# Reading a nanobody interface, change by change

Our target is an L,D-transpeptidase catalytic domain-containing protein from Acidithiobacillus, or possibly one domain of it: MLFGALDFLATNSGKWILHSLTNTGVPGANTPNGTWAVYARFPSTRMTGCFPHGECYNDPDVRFVNYFWDGRAVHYFPRLAYGFRQSNGCVELPLKAAQRAYGMIHIGTPVTVMP

Our starting binder is a 125-residue nanobody: QVQLQESGGGLVQAGGSLRLSCAASGRTSSILEIGWFRQAPGKEREFVATIDWSSGSTYYTDSVKGRFTISRDNAKNTVYLQMNSLKPDDTAVYYCAAVPSLEYRKNPLTDEIYWGQGTQVTVSS

Folding the sequences together gives this model.
């Protein structure tokens, strides 16, 4: 699994099998560059947190969640458009892409985040 | 649920300005973001700009950066699109759109977007 700041790319043996625009973390809450193994997965979970300048959220029923590093996950989140640094560090996908990615990912699946 | 009413469209000469308004009513506390799309004749509807309702952060498609500014007036539940330095290529129907928060969605497995009816912007050369 490979992620750019603006793109989600799923691969199988070096072939691209899923491509989607994403949102990644705002300045101050970066999505961490590196390769990380998925350590927890939920069809649905509650997410809470605060952005760097203090806005806080409590989002119930966040769907298709794959945690890969320190509370960061690949998951569905509804947005009007993708390709922006808009999240608090997670990789946000559109519904169809998130649903498909959830079907492909398992515990231990590598997630690579690139600048 | 949420109703969106656009206004402010019209005919303007190239280089001119218009301000579009989108008044939101109903369950406005259930909104994550409000933004603008546009659709020119014979083209697909394209994203223009959005404002995150909680943080106030704004995002723009590249072709309008530096010319368009999205802003909000929370007291009036209204979002504005200030369009400066207009070009004939900006001619389109402009639609206001809103994304409901996950807490207030009827079906969490369906992308649910509220749309206004659109307002025509025509930029003459």
């Amino acid at each position: 699994m490979l992620f750019g700041a603006l793109d989600f790319l799923a691969t199988n043996s070096g072939k691209w099998i899923l491509h989607s625009l994403t949102n990644t973390g705002v300045p101050g809450a970066n999505t961490p560059n590196g390769t990380w193994a998925v350590y927890a997965r939920f069809p649905s979970t509650r997410m809470t947190g605060c952005f760097p300048h203090g806005e806080c959220y409590n989002d119930p029923d966040v769907r298709f969640v794959n945690y890969f590093w320190d509370g960061r996950a690949v998951h569905y989140f509804p947005r009007l458009a993708y390709g922006f640094r808009q999240s608090n560090g997670c990789v946000e996908l559109p519904l169809k892409a998130a649903q498909r990615a959830y079907g492909m990912i398992h515990i231990g699946t590598p997630v690579t985040v690139m600048p | 649920q949420v109703q969106l009413q656009e206004s402010g469209g019209g005919l303007v000469q190239a280089g001119g300005s218009l301000r579009l308004s989108c008044a939101a009513s109903g369950r406005t506390s259930s909104i994550l973001e409000i933004g603008w799309f546009r659709q020119a004749p014979g083209k697909e509807r394209e994203f223009v700009a959005t404002i995150d309702w909680s943080s106030g952060s704004t995002y723009y498609t590249d072709s309008v950066k530096g010319r368009f500014t999205i802003s909000r007036d929370n007291a009036k539940n209204t979002v504005y699109l200030q369009m400066n330095s207009l070009k004939p290529d900006d001619t389109a129907v402009y639609y206001c759109a809103a994304v409901p928060s996950l807490e207030y969605r009827k079906n969490p497995l369906t992308d649910e977007i509220y749309w206004g009816q659109g307002t025509q912007v025509t930029v003459s050369s």

The site is mostly loops, including the target's Pro60 to Arg63 and Phe77 to Gln86, with strand residues such as Tyr76 alongside. The nanobody meets it with its three binding loops, CDR1 to CDR3, and some framework. Numbering runs sequentially along each chain, not by an antibody scheme.

Every complex we see is a computed model, and every binding outcome is a prediction drawn from it, not a measurement. We compare each variant with the parent sequence, the best design up to that point.

## 1. Pro108Tyr/Asp111Ile

We begin in CDR3, where Pro108 rests against the target's Arg63, and Asp111 hydrogen-bonds to its Tyr76 and touches its Leu95. The variant is predicted to bind worse. Tyr108 keeps Arg63 and adds a hydrogen bond to the target's Asp61, but Ile111 only grazes its partners. Losing the Tyr76 bond may outweigh the gain.

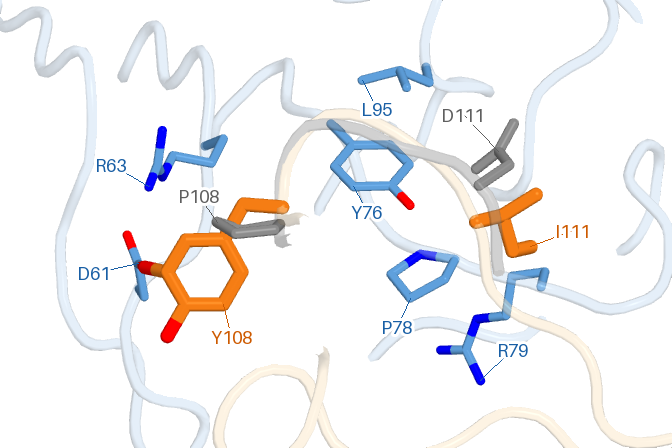
Pro108Tyr/Asp111Ile near the target's Asp61, Arg63, Tyr76 and Leu95, with old side chains gray, new ones orange and target residues blue. Each close-up shows one of several predicted models, with close polar atoms joined by dashes; the discussion ignores those that don't recur across predictions.

## 2. Glu33Tyr/Leu109Asp

Glu33 in CDR1 forms a salt bridge with the target's Arg79 and hydrogen-bonds to its Gln86 and Leu80 backbone. Leu109 in CDR3 lies against the target's Phe64. Predicted binding is far worse, and the model finds no reliable placement for the nanobody. We have no new contacts to read, but tyrosine's bulk and missing charge are plausible causes.

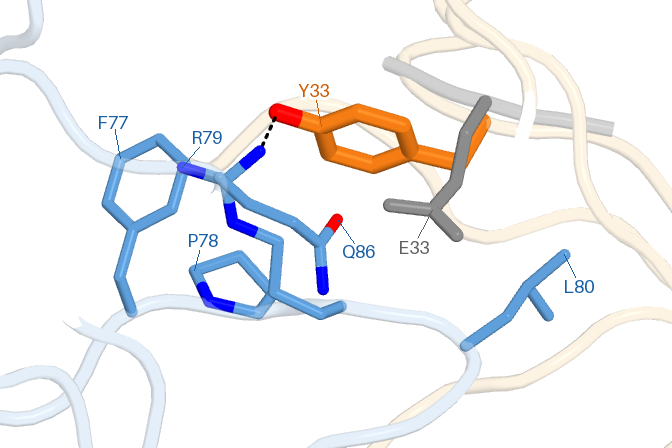
Glu33Tyr beside the target's Arg79, Leu80 and Gln86.

## 3. Tyr59Gly/Leu109Glu

Tyr59 in CDR2 covers the target's Phe84, Arg85 and Gln86, hydrogen-bonding to the Arg85 backbone. Leu109 contacts the target's Phe64. This variant is predicted to bind better and becomes the parent sequence.

Neither new residue touches much, and the binder's Glu33 loses its bond to Gln86. But the binder's Ser57 now settles against Gln86 and makes a backbone hydrogen bond. Removing the ring may let CDR2 sit closer, though we cannot separate the two changes here.

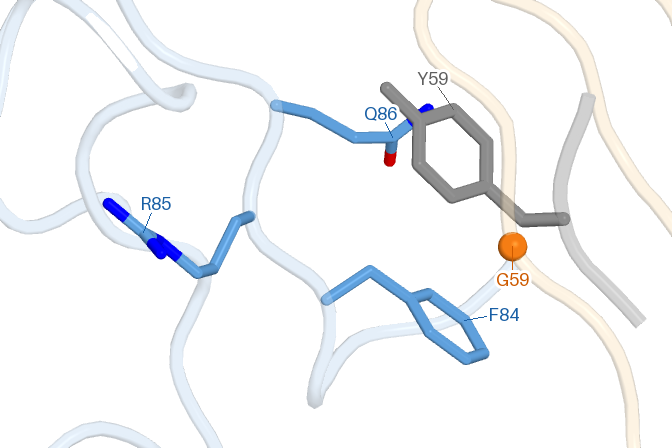
Tyr59Gly beside the target's Phe84, Arg85 and Gln86.

## 4. Gly59Phe/Arg105Ala

Gly59 only brushes the target's Phe84 and Gln86, while Arg105 in CDR3 hydrogen-bonds to its Tyr76. The pair is predicted to bind worse. Phe59 covers Phe84 through Gln86, and the binder's Glu33 regains Gln86, but its Ser57 lets go of that residue and Ala105 has no lasting partner. Either loss could be responsible.

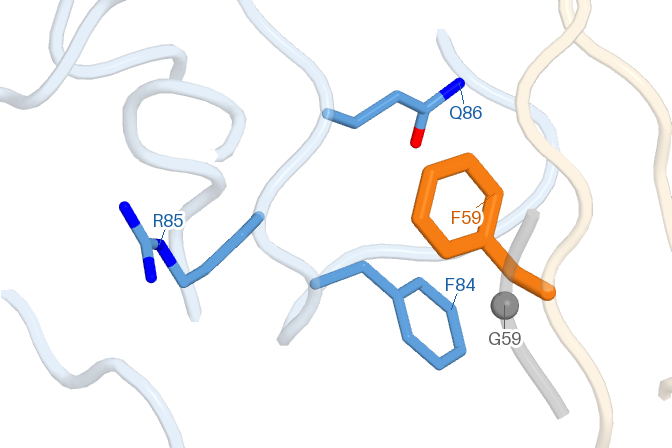
Gly59Phe next to the target's Phe84, Arg85 and Gln86.

## 5. Asp52Thr/Ser57Gly

Both changes fall in CDR2. Asp52 makes a salt bridge with the target's Arg79, and Ser57 lies against its Gln86. We get a variant predicted to bind worse. Gly57 keeps the backbone hydrogen bond but loses the packing, and neutral Thr52 hardly reaches Arg79. The missing charge pair is a likely cost, perhaps along with the serine side chain.

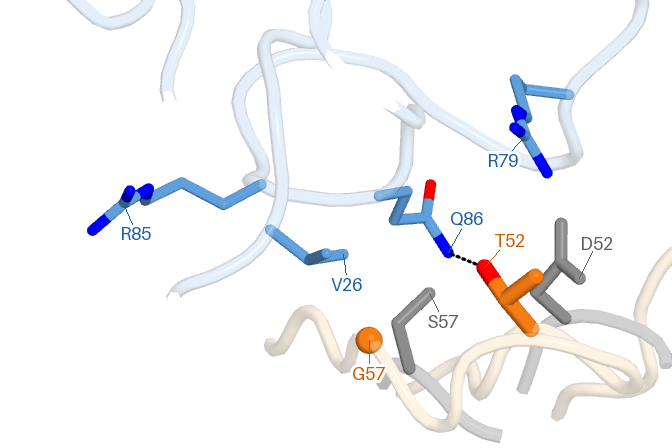
Asp52Thr/Ser57Gly near the target's Arg79, Arg85 and Gln86.

## 6. Gly59Arg/Pro108Asn

The binder's Gly59 skims the target's Phe84 and Gln86, and its Pro108 leans on the target's Arg63. With both replaced, the nanobody is predicted to bind far worse. Arg59 bonds to the Arg85 backbone and Asn108 makes a backbone bond with Arg63. Yet the binder's Ser57 again loses Gln86, and its Ala97 loses the target's Leu80. New hydrogen bonds apparently do not make up for these losses.

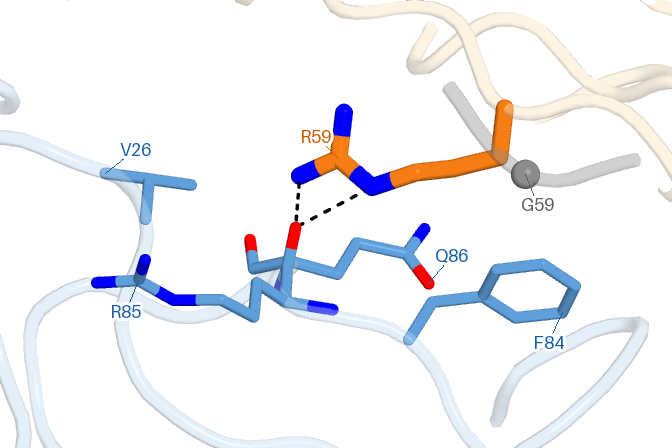
Gly59Arg beside the target's Phe84, Arg85 and Gln86.

## 7. Leu32Gln/Glu33Tyr

In CDR1, Leu32 touches the target's Phe77, while Glu33 lies against its Arg79 and Leu80 and bonds to the Leu80 backbone. The variant is predicted to bind far worse, with no trustworthy arrangement of the complex. Tyr33 is shared with variant 2, which raises our suspicion, although polar glutamine may also suit Phe77 poorly.

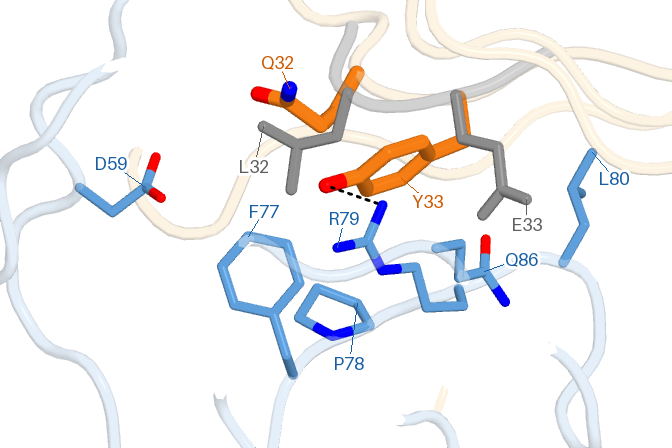
Leu32Gln/Glu33Tyr near the target's Phe77, Arg79 and Leu80.

## 8. Ser55Thr

Ser55 in CDR2 sits against the target's Phe51, and threonine adds just a methyl group. The result is predicted to bind better, so we carry it forward as the parent sequence.

Thr55 touches both Phe51 and the target's Glu55. Elsewhere, the binder's Leu32 reaches Pro78, its Thr50 reaches Phe84, and its Glu33 regains Gln86. With only one change, we can credit threonine, which probably fills a little space and steadies the loop.

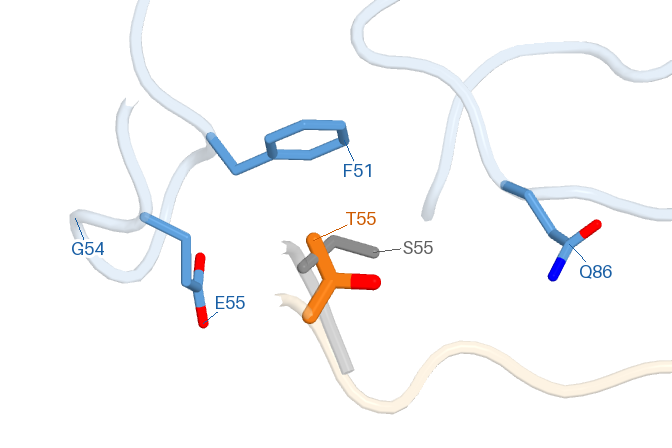
Ser55Thr beside the target's Phe51 and Glu55.

## 9. Leu32Asn/Gly59Tyr

The binder's Leu32 now contacts the target's Phe77 and Pro78, and its Gly59 grazes Phe84. This combination is predicted to bind worse. Asn32 makes little contact with that hydrophobic patch. Tyr59 recovers its bond to the Arg85 backbone, but the binder's Thr50 loses Phe84 and its Ser57 loses its hydrogen bonds to Gln86. Every larger residue tried at 59 has come without those Ser57 bonds, which suggests crowding.

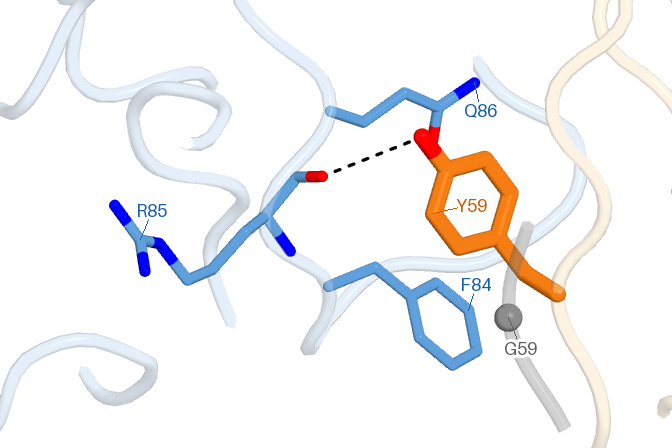
Gly59Tyr against the target's Phe84, Arg85 and Gln86.

## 10. Val99Phe

Val99 in CDR3 nestles against the target's Pro78 and Leu80. With phenylalanine there, predicted binding becomes far worse. The ring keeps both contacts and adds Arg79, but the binder's Glu33 loses its Arg79 salt bridge and Gln86 bond, and its Thr50 leaves Phe84. The extra bulk seems to disturb the neighbors.

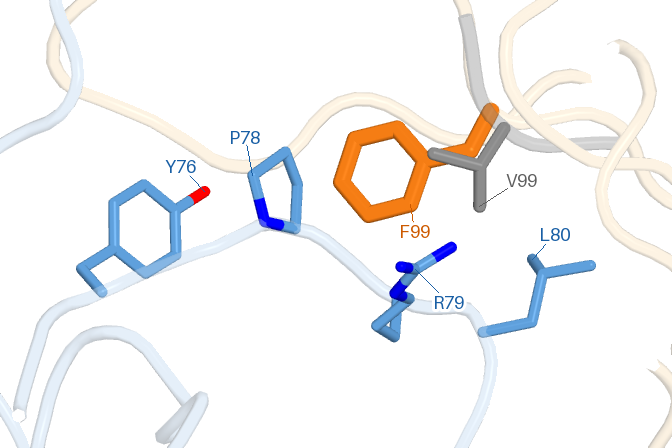
Val99Phe beside the target's Pro78, Arg79 and Leu80.

## 11. Asp52Glu/Ser54Asn

Back in CDR2, Asp52 pairs with the target's Arg79, and Ser54 lightly touches the target's Glu55. These look like mild changes, and the variant is predicted to bind far worse. Glu52 keeps the salt bridge and Asn54 stays peripheral, but the binder's Ser57 loses Gln86 entirely. The longer acid may push the loop out of position, though asparagine could contribute.

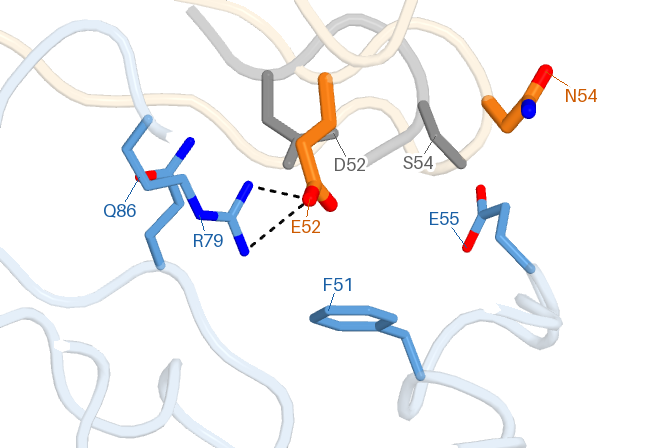
Asp52Glu/Ser54Asn near the target's Glu55, Arg79 and Gln86.

## 12. Ala97Arg

Ala97, at the base of CDR3, is among the binder residues surrounding the target's Leu80. Arginine here is predicted to bind far worse, and no dependable complex emerges. A long, charged side chain probably has no room in this snug hydrophobic spot.

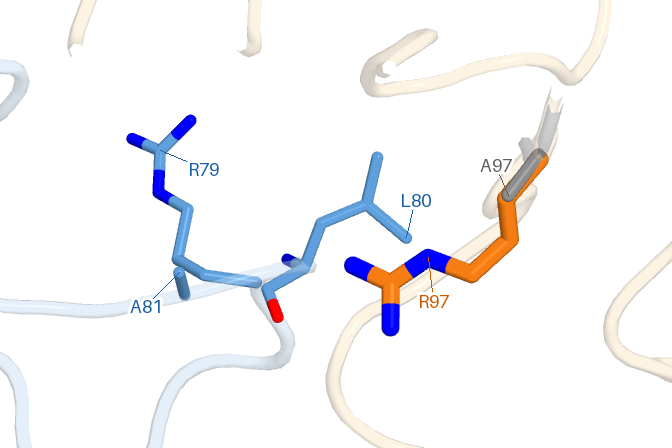
Ala97Arg, laid onto the parent sequence's pose, near the target's Arg79, Leu80 and Ala81.

## 13. Ile34Val

Ile34 in CDR1 makes only glancing contact with the target's Leu80. The variant is predicted to bind about as well, and we keep the parent sequence. Valine is just as marginal, so the missing methyl group seems to matter little.

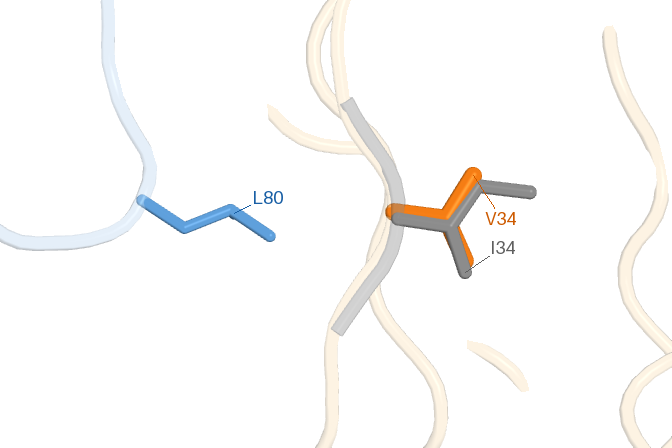
Ile34Val near the target's Leu80.

## 14. Thr50Arg/Thr110Asp

Thr50 in CDR2 rests on the target's Phe84, and Thr110 in CDR3 just reaches its Leu95. Together, the changes give a design predicted to bind far worse. Asp110 remains at the fringe. Arg50 trades Phe84 for the target's Gln86, from which the binder's Ser57 detaches. Competition for Gln86 is a plausible explanation, though arginine is not tested alone.

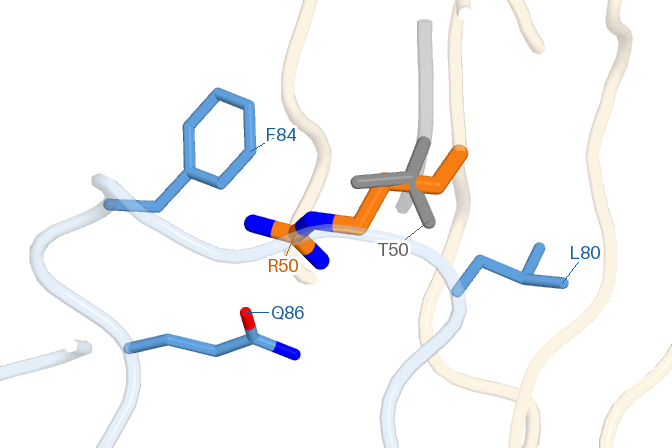
Thr50Arg near the target's Leu80, Phe84 and Gln86.

## 15. Glu109Leu

In the current parent sequence, Glu109 forms a salt bridge with the target's Arg63. Restoring leucine leaves predicted binding essentially unchanged, and the glutamate stays. Leu109 lies against the target's Arg63 and Phe64, so packing seems to substitute for charge pairing. This also suggests that Gly59 supplies most of the gain in variant 3.

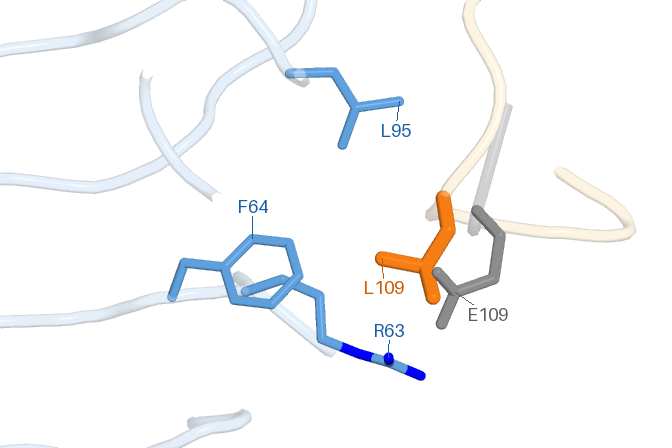
Glu109Leu beside the target's Arg63, Phe64 and Leu95.

## 16. Glu33Tyr/Ser54Gly

The binder's Glu33 engages the target's Arg79, Leu80 and Gln86, while its Ser54 skims the target's Glu55. The variant is predicted to bind far worse and cannot be placed with confidence. Tyr33 has now given this outcome with three different companion changes, making loss of the glutamate or the added ring the likeliest cause.

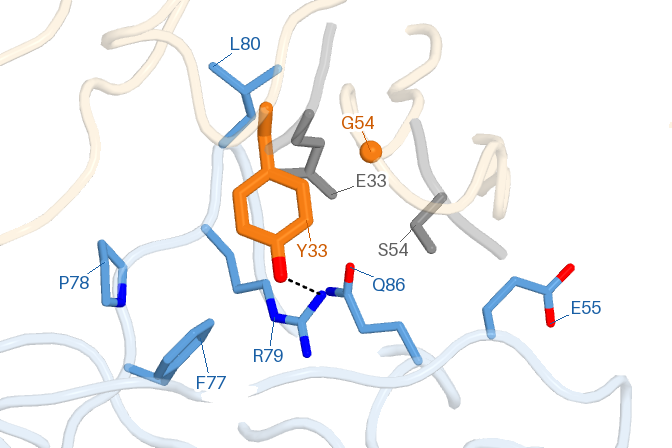
Glu33Tyr/Ser54Gly near the target's Glu55, Arg79, Leu80 and Gln86.

## 17. Thr55Val/Asp111Val

The binder's Thr55 touches the target's Phe51 and Glu55, and its Asp111 hydrogen-bonds to the target's Tyr76. The double valine variant is predicted to bind worse. Val55 keeps only Phe51, Val111 cannot bond to Tyr76, and the binder's Ser57 loses a hydrogen bond to Gln86. Both positions may need their polar groups, as variant 1 also hints for 111.

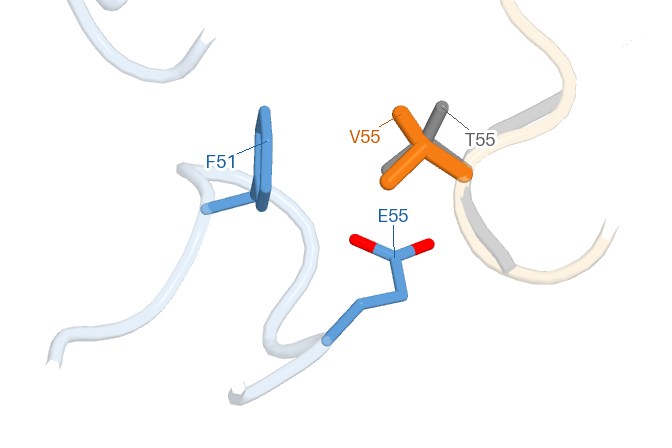
Thr55Val beside the target's Phe51 and Glu55.

## 18. Val99Tyr

We return to the binder's Val99, against the target's Pro78 and Leu80. Tyrosine is predicted to bind far worse. It adds contact with Arg79, while the binder's Glu33 loses Gln86 and its Leu102 shifts from the target's Val62 to the target's Asp59. As with phenylalanine, an aromatic ring appears too large here.

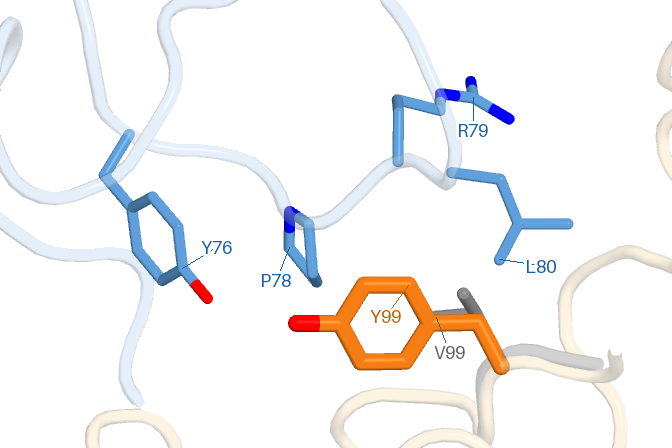
Val99Tyr beside the target's Pro78, Arg79 and Leu80.

## 19. Leu102Tyr

Leu102 in CDR3 fits against the target's Val62, Phe77 and Pro78. The tyrosine variant is predicted to bind worse. It keeps those contacts, adds the target's Asp61 and Tyr76, and bonds to the Tyr76 backbone. However, the binder's Glu33 loses its salt bridge with Arg79, so a richer local contact may come at a price elsewhere.

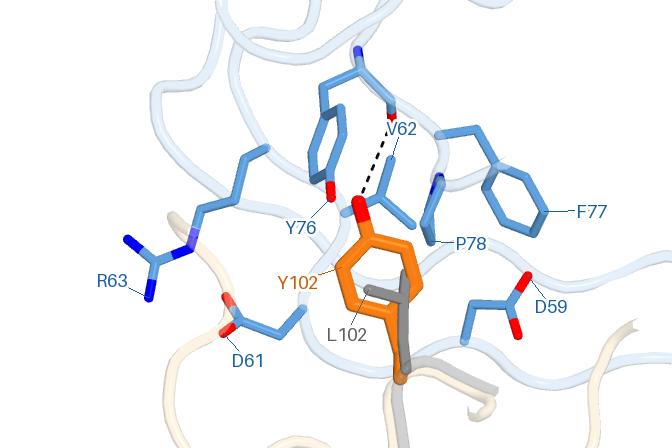
Leu102Tyr among the target's Asp61, Val62, Tyr76, Phe77 and Pro78.

## What this target wants

Our best design is variant 8, which carries Ser55Thr/Tyr59Gly/Leu109Glu: QVQLQESGGGLVQAGGSLRLSCAASGRTSSILEIGWFRQAPGKEREFVATIDWSTGSTGYTDSVKGRFTISRDNAKNTVYLQMNSLKPDDTAVYYCAAVPSLEYRKNPETDEIYWGQGTQVTVSS

It is predicted to bind better than the starting nanobody, with moderate confidence in the modeled interface.

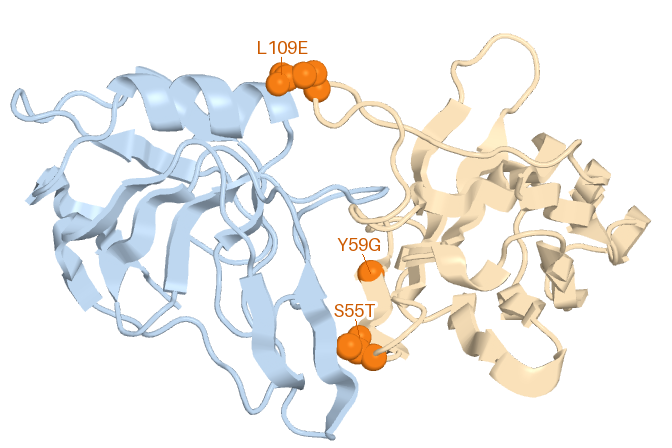
The final complex, with the target pale blue, the binder pale orange and side chains that differ from the start as orange spheres.

The predictions favor acids facing the target's Arg79, namely Glu33 and the short Asp52. Around the target's Leu80, they favor keeping Ala97 and Val99 compact and hydrophobic, alongside the untested Phe37 and Ile113. Leucines at binder positions 32 and 102 suit the target's Phe77 and Pro78.

In CDR2, they favor threonine at 55 against the target's Phe51, threonine at 50 against its Phe84, and glycine at 59, which seems to let Ser57 reach Gln86. They also lean toward keeping Arg105 and Asp111 bonded to the target's Tyr76, although that evidence comes from paired changes. Binder position 109 accepts glutamate or leucine, and 34 accepts isoleucine or valine.

What the predictions disfavor is mostly bulk: rings at 33, 99 and 102, arginine at 97, and probably large residues at 50 and 59. A bigger side chain often gains contacts of its own while its neighbors lose theirs, so we judge each change by the whole interface.